Student: What is the target, and where does the binder sit?

Tutor: It is carbon monoxide dehydrogenase subunit G from Pseudomonadota. A nanobody lies along its N-terminal strand, reaching a neighbouring strand and a helix. All structures and binding changes here are computed predictions, not measurements.

Student: The target sequence is: MDITGEIRLPATRQEVWDLLNDPAILQQCIPGCTAIEKRNPTEFFANITAKVGPVTSSFSTQLTIDDLHPPESYTLTGKGQGKSTGMAKGSVKILLLAEGAETCLQYTSTMKISGKLAQVGSRLMTATAKKWIEKFFIALEQTIKER

The starting nanobody, numbered sequentially along its chain, is: QVQLQESGGGLVQPGSSLRLSCAASGFTFSEYSMHWVRQAPGKGPEWVSIIFARGGNTNYATSVKGRFSISRDNPSKTLYLQMNSLRPEDSAVYYCARPDKPYGIVFVDGGDFAYRGQGTQVTVSS

In silico complex, binder last:
């Protein structure tokens, strides 16, 4: 599953960078995130619950940061393991472009899903991912506005 | 009205190169990310590449990465796809495509876009 996007955020590039690397902010913005911990500058652990149609899964995820170029870009590579529903793995490349007092965030991601969760079909999976990503960016934008 | 018109396809041998063009009109070309999508006979659409409106950044499907290069010329409202080292599996009708909005999330799976042209045929045959 390949997803790309471009979002305009009402904050400077450094501000957006700091928010994206703050585990408290990420926990608030990531739908279904029940715990997140930054173990060191390049590693996060997160527990995320997601529902895709009739299937609900909780994932233990480990995320690794590569190609780190603060405050502009990085690649996040991750693997989430569900107890009985399967595995999700993938990467996202994030690029922040400064536009005065605003930021244009560009991302491109790939994800592969296996096991029981993969059986729900591509249409339902795509619709779920769309809502998940929209909720994340809505929450991030709201966090920026409340500062 | 939004119009997209592809050209530059043809019949070529494996290992050849082709350059596709897409003439755009009816919208502010420079504000939109632009995409290439392809569809082989009897198959669903496959996303190929994006070029973003801002910063000139690009990305590619794994199947074409390193062989294909997307570019744009905003003054002439033209999108390009340089295809090198062509393979028989690259044979398809190629479409340029535009998303519904200048900003937003674009789901590229299945190649379902708000606007695309009539396409140009690329056939790679040994």
């Amino acid at each position: 599953m390949d997803i790309t996007g471009e979002i305009r955020l009402p904050a400077t590039r450094q501000e957006v960078w700091d928010l994206l690397n703050d585990p408290a902010i990420l926990q608030q913005c990531i739908p279904g995130c029940t715990a997140i911990e930054k173990r060191n500058p390049t590693e996060f652990f997160a527990n995320i619950t997601a529902k895709v149609g009739p299937v609900t899964s909780s994932f233990s995820t480990q995320l690794t940061i590569d190609d780190l170029h603060p405050p502009e870009s990085y690649t996040l590579t991750g693997k989430g393991q569900g107890k009985s529903t399967g595995m999700a793995k993938g990467s996202v490349k994030i690029l922040l472009l400064a536009e005065g007092a605003e930021t244009c965030l560009q991302y491109t991601s790939t994800m592969k899903i296996s096991g029981k969760l993969a059986q729900v079909g591509s249409r339902l999976m795509t619709a779920t991912a769309k809502k998940w990503i929209e909720k994340f960016f809505i929450a991030l934008e709201q966090t920026i506005k409340e500062r | 009205q939004v119009q997209l018109q592809e050209s530059g396809g043809g019949l070529v041998q494996p290992g050849s190169s082709l350059r596709l063009s897409c003439a755009a009109s009816g919208f502010t070309f420079s504000e939109y990310s632009m995409h290439w999508v392809r569809q082989a006979p009897g198959k669903g659409p496959e996303w190929v590449s994006i070029i973003f409106a801002r910063g000139g950044n690009t990305n590619y499907a794994t199947s074409v990465k390193g062989r294909f290069s997307i570019s744009r010329d905003n003054p002439s409202k033209t999108l390009y796809l340089q295809m090198n080292s062509l393979r028989p599996e690259d044979s398809a009708v190629y479409y340029c495509a535009r998303p519904d909005k200048p900003y937003g999330i674009v789901f590229v799976d299945g190649g379902d876009f708000a606007y695309r042209g009539q396409g140009t045929q690329v056939t790679v045959s040994s």

The first round is A53S, at a binder CDR2 alanine with no steady target contact. Any binding penalty?

Tutor: None; it's a predicted bonus. The serine hydrogen-bonds to target E6, so its small hydroxyl probably helps by giving that carboxylate a partner. A53S joins the baseline, the best design so far, on which each round builds.

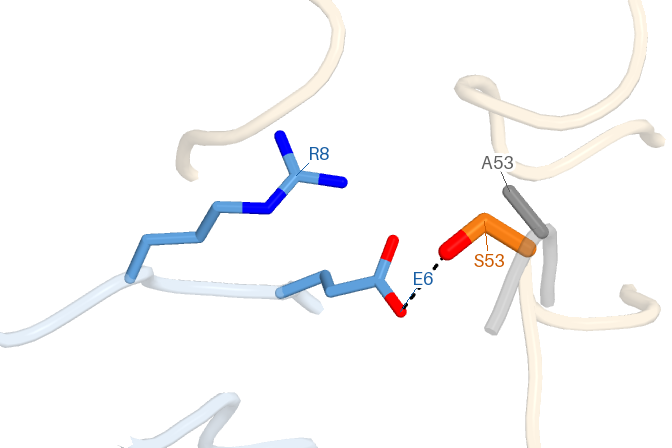
A53S near target E6 and R8, with the old side chain gray, the new one orange and target residues blue. In every panel, a dashed line is a polar contact in that particular model; some don't hold up in repeat predictions, and the text doesn't count them.

Student: In CDR3, binder I105 rests against I133 and E134 of the target helix. How would binding shift with I105P?

Tutor: It would probably strengthen greatly, and the substitution is kept. Proline retains both contacts and adds target K130, although binder F107 trades target I3 and A129 for M1. The compact ring may fit the helix while stiffening the loop.

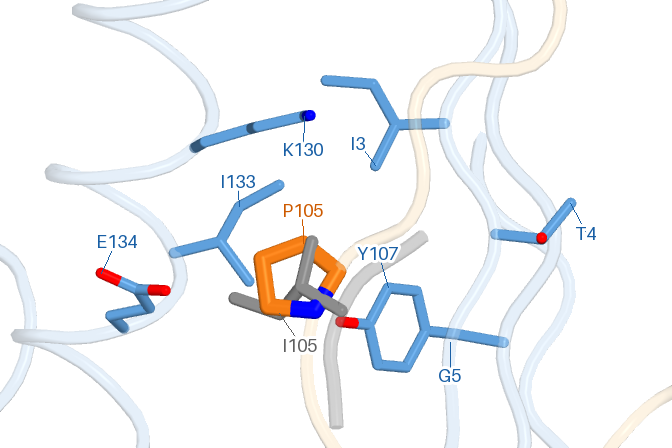
I105P beside target K130, I133 and E134.

Student: Binder K101 has no steady contact, while F107 touches target M1 and T126. Is K101Q/F107M an upgrade or a downgrade?

Tutor: A large predicted downgrade, so the baseline stays. Q101 finds no partner either, and M107 keeps only target T126. Losing the aromatic ring might matter, but this pair cannot separate the two substitutions.

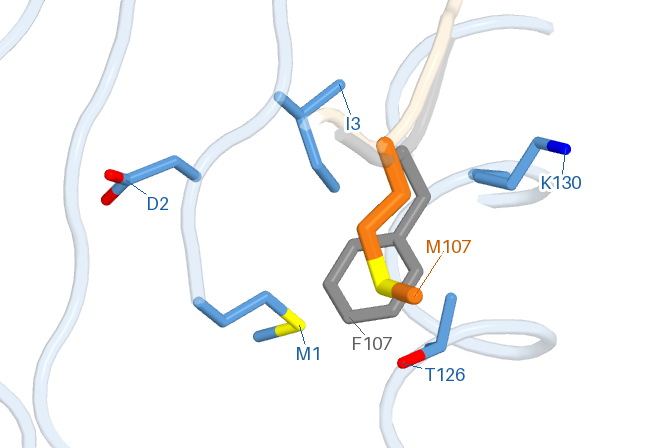
F107M near target M1, T126 and K130.

Student: Any binding penalty from K101Q alone, given that the lysine makes no lasting contact?

Tutor: Yes, a heavy predicted penalty, and the variant is set aside. It cannot be placed reliably on the target, so F107M need not have caused the previous drop. Contacts don't explain this; an effect on loop shape is one possibility.

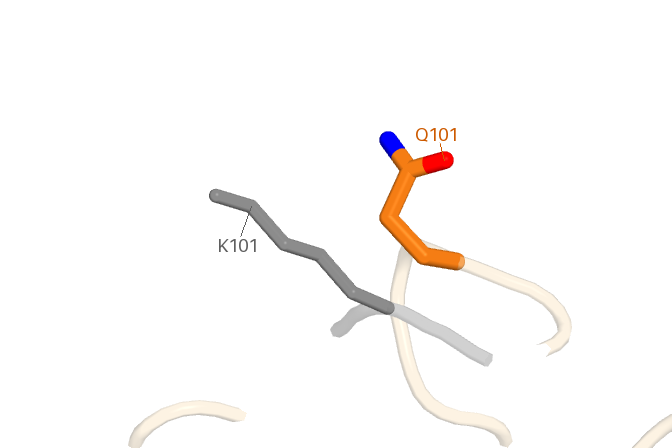
K101Q, with no target residue close enough to draw.

Student: Binder Y103 lies against target E6, I7 and R8. How would binding shift with K101Q/Y103Q?

Tutor: It would probably strengthen, and both substitutions enter the baseline. Q103 touches target I7 and hydrogen-bonds to the R8 backbone, while Q101 still has no steady partner. Comparison with K101Q alone credits Y103Q in this setting, perhaps because a slim amide suits the strand's backbone. Whether Q101 contributes anything is unknown.

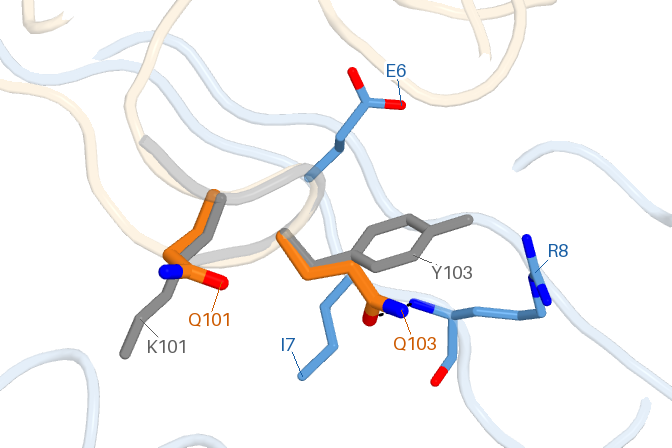
K101Q/Y103Q with target E6, I7 and R8.

Student: Binder Q103 has those contacts, and D109 touches target M1 and D2, hydrogen-bonding to their backbone. Is Q103E/D109Y an upgrade or a downgrade?

Tutor: A downgrade in the prediction, so neither is kept. E103 preserves the glutamine's contacts, while Y109 only leans on target D2. The cost could come from lost hydrogen bonds, tyrosine's bulk or a new negative charge near target E6.

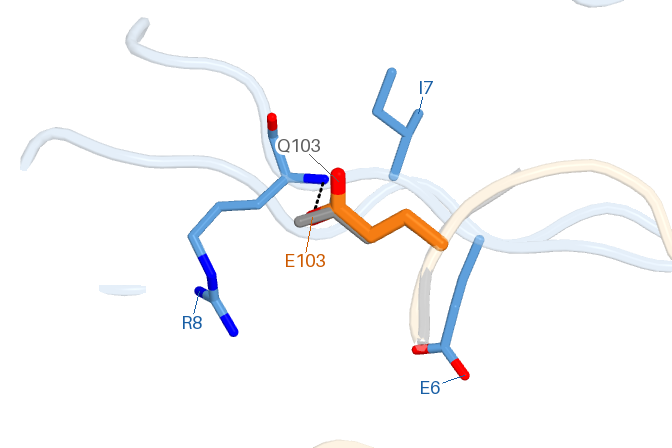
Q103E beside target E6, I7 and R8.

Student: Binder P105 touches target K130, I133 and E134. Any penalty from reverting it with P105I?

Tutor: Yes, a large computed penalty, so proline stays. Isoleucine reaches target I133 and E134 but misses K130. This mirrors the second round, supporting the idea that proline's fit or rigidity matters.

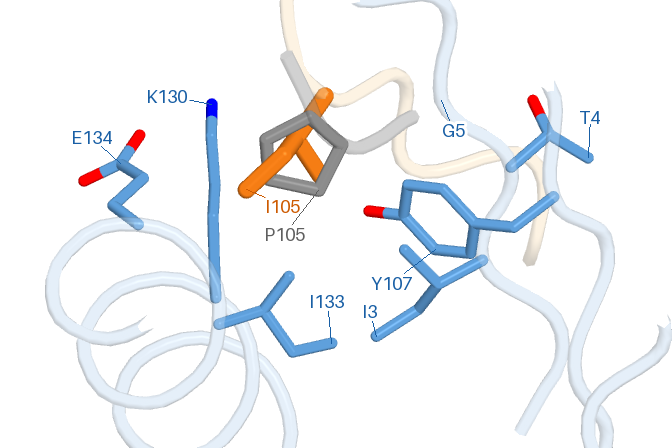
P105I beside target K130, I133 and E134.

Student: Binder D109 bonds to the backbone of target M1 and D2, yet sits near D2's negative charge. How would binding shift with D109E?

Tutor: It would probably not shift, and the baseline is unchanged. The longer glutamate loses the hydrogen bonds and packing while remaining near that like charge. Those contacts therefore seem to contribute little.

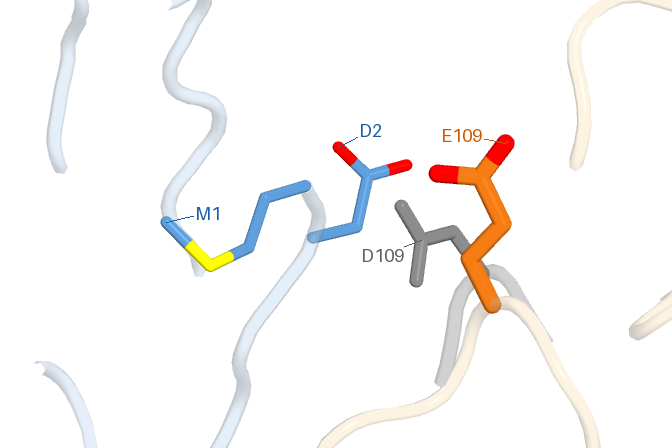
D109E near target M1 and D2.

Student: Binder F52 lies across target G5, E6, Q106 and T108. Is F52E an upgrade or a downgrade?

Tutor: A steep predicted downgrade, so F52 remains. The nanobody shifts position, and E52 forms a salt bridge with target R8 but sits near the acidic E6 and E99. Binder S53 also loses its bonds to target E6. One salt bridge apparently cannot repay the repulsion and the loss of a flat ring covering two strands.

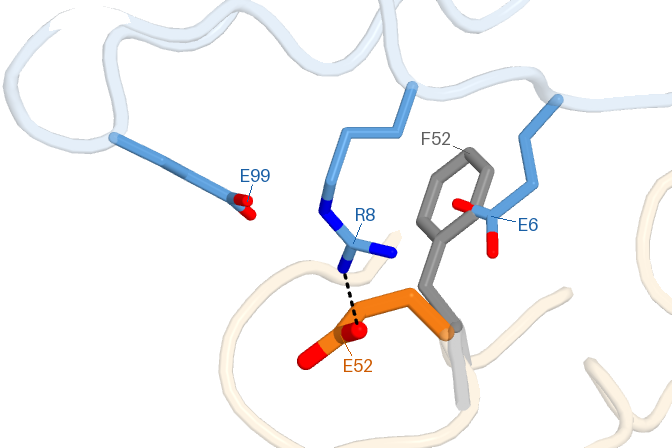
F52E near target E6, R8 and E99, with the old binder laid onto the new pose.

Student: Binder Q103 meets target I7 and R8, while V108 touches target D2 and T4 and pairs with D2's backbone. Any penalty from Q103Y/V108R?

Tutor: Yes, a severe one is predicted, and the pair is dropped. No dependable binding arrangement emerges. Arginine may be too long for valine's place, but the variant also restores the binder's Q101 and Y103 combination that fared poorly earlier, so arginine cannot be singled out.

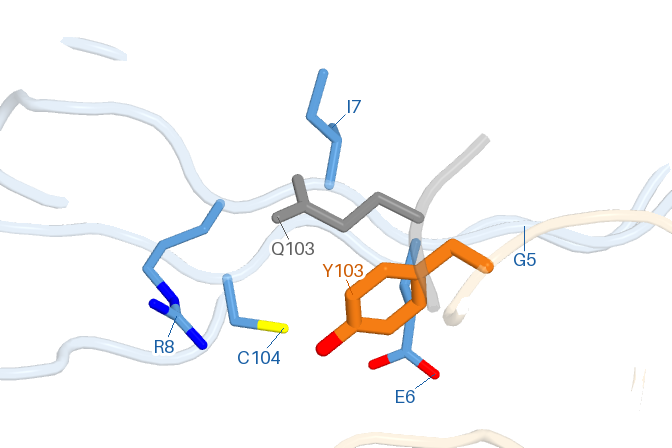
Q103Y near target E6, I7 and R8, with the variant laid onto the earlier design's pose.

Student: Binder E31, in CDR1, forms a salt bridge with target R8, and P105 sits on the target helix. How would binding shift with E31R/P105L?

Tutor: It would likely weaken sharply, so the baseline holds. R31 has no steady contact, and L105 touches target I133 and F137 but neither K130 nor E134. Reversing the charge opposite an arginine and removing the proline are both plausible causes.

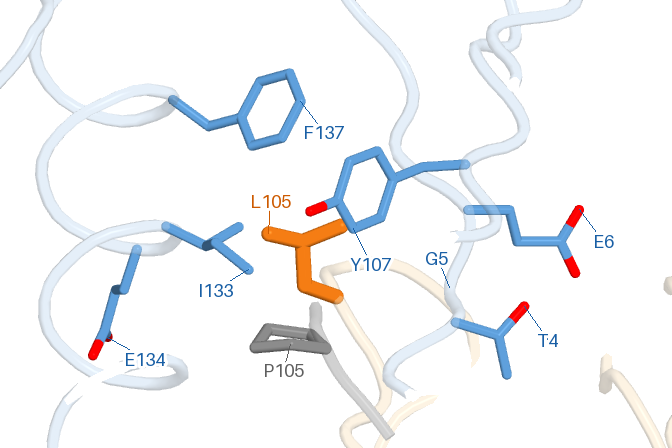
P105L near target I133, E134 and F137.

Student: Binder I50 touches target T4, and Q103 holds target I7 and the R8 backbone. Is I50N/Q103F an upgrade or a downgrade?

Tutor: A major predicted downgrade, and neither carries forward. The modelled placement is too uncertain to read contacts from. Phenylalanine's side chain cannot make glutamine's hydrogen bond, and asparagine removes a nonpolar surface, so either could be responsible.

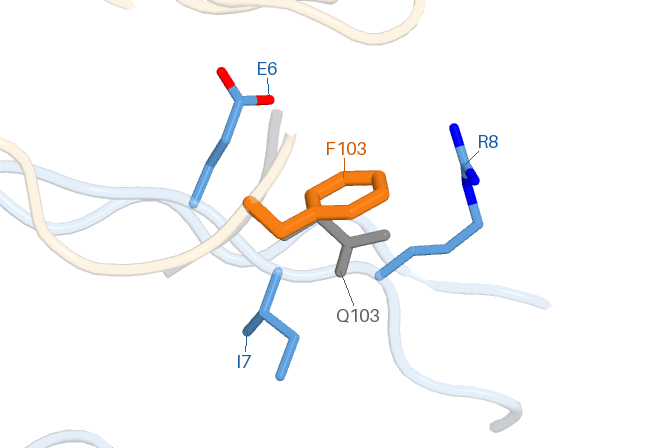
Q103F with target E6, I7 and R8.

Student: Back to binder P105, against target K130, I133 and E134. Any penalty from P105F?

Tutor: Yes, a predicted penalty, so proline is retained. Phenylalanine reaches target I3, G5, I7, Y107, I133 and F137, but gives up K130 and E134. Broader hydrophobic contact apparently doesn't replace proline's fit or its restraint on the loop.

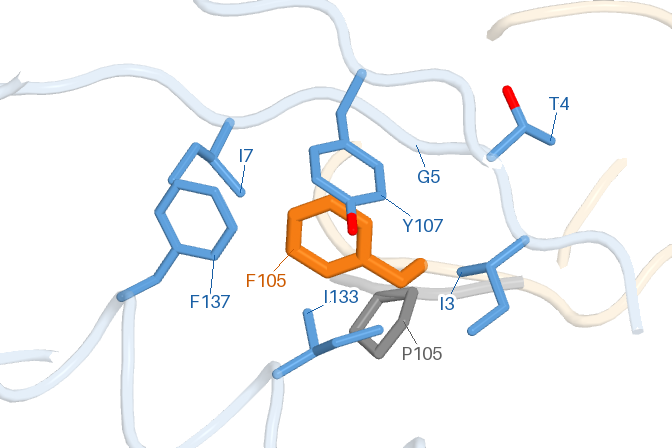
P105F among target I3, G5, I7, Y107, I133 and F137.

Student: Binder D109 bonds to the target backbone at M1 and D2, close to a like charge. How would binding shift with D109Q?

Tutor: It would probably stay about the same, so D109 remains. Glutamine keeps both backbone bonds and removes the charge. Together with D109E, this suggests that neither those bonds nor the repulsion is decisive.

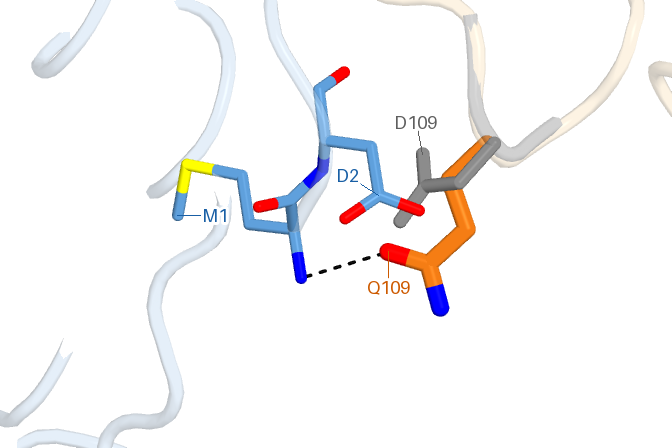
D109Q near target M1 and D2.

Student: Binder G104 pairs backbone to backbone with target E6. Is G104N an upgrade or a downgrade?

Tutor: A large predicted downgrade, so glycine stays. Asparagine loses that bond and only grazes target K130 and E134. Binder I50, F52 and N57 also lose contact with target T4, T108 and L95, respectively. The loop probably needs glycine's small size or backbone freedom to lie against the strand.

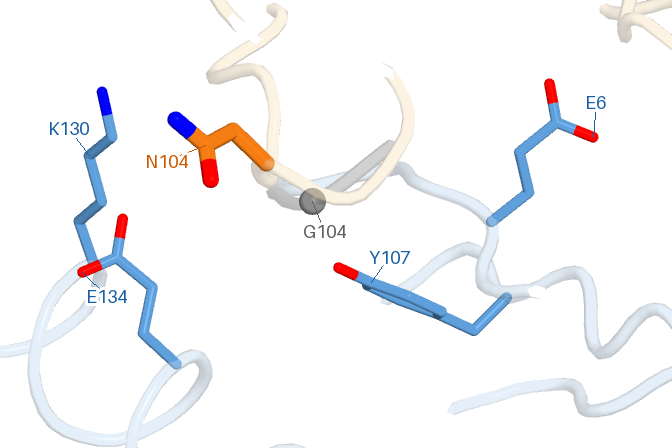
G104N near target E6, Y107, K130 and E134.

Student: Which design comes out best overall?

Tutor: The one carrying A53S/K101Q/Y103Q/I105P, predicted to bind far better than the start. Its sequence is: QVQLQESGGGLVQPGSSLRLSCAASGFTFSEYSMHWVRQAPGKGPEWVSIIFSRGGNTNYATSVKGRFSISRDNPSKTLYLQMNSLRPEDSAVYYCARPDQPQGPVFVDGGDFAYRGQGTQVTVSS

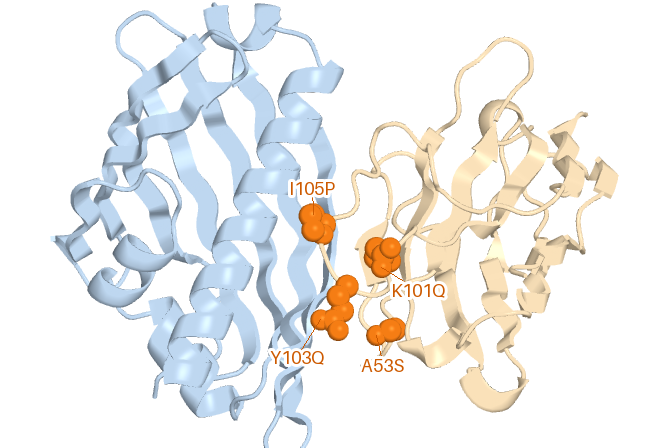
The final complex, with the target pale blue, the binder pale orange and side chains that differ from the start as orange spheres.

Student: What does this target want from a binder?

Tutor: The predictions favor a CDR3 that runs along the target's first strand, with binder G104, V106 and V108 pairing with the backbone of target E6, T4 and D2. Within that loop, they favor glycine at 104, proline at 105 against the helix and, at least alongside Q101, glutamine at 103.

In CDR2, they favor an aromatic ring at 52 across the strands and a small hydrogen-bond donor at 53 for target E6. Binder E31, I50 and F107 also make contacts, though their individual worth is unresolved, and position 109 tolerates glutamate or glutamine.

They disfavor an acid at binder position 52, asparagine at 104 and larger hydrophobic residues at 105. They also suggest judging 101 and 103 together, since even a residue without steady target contact can sway predicted binding.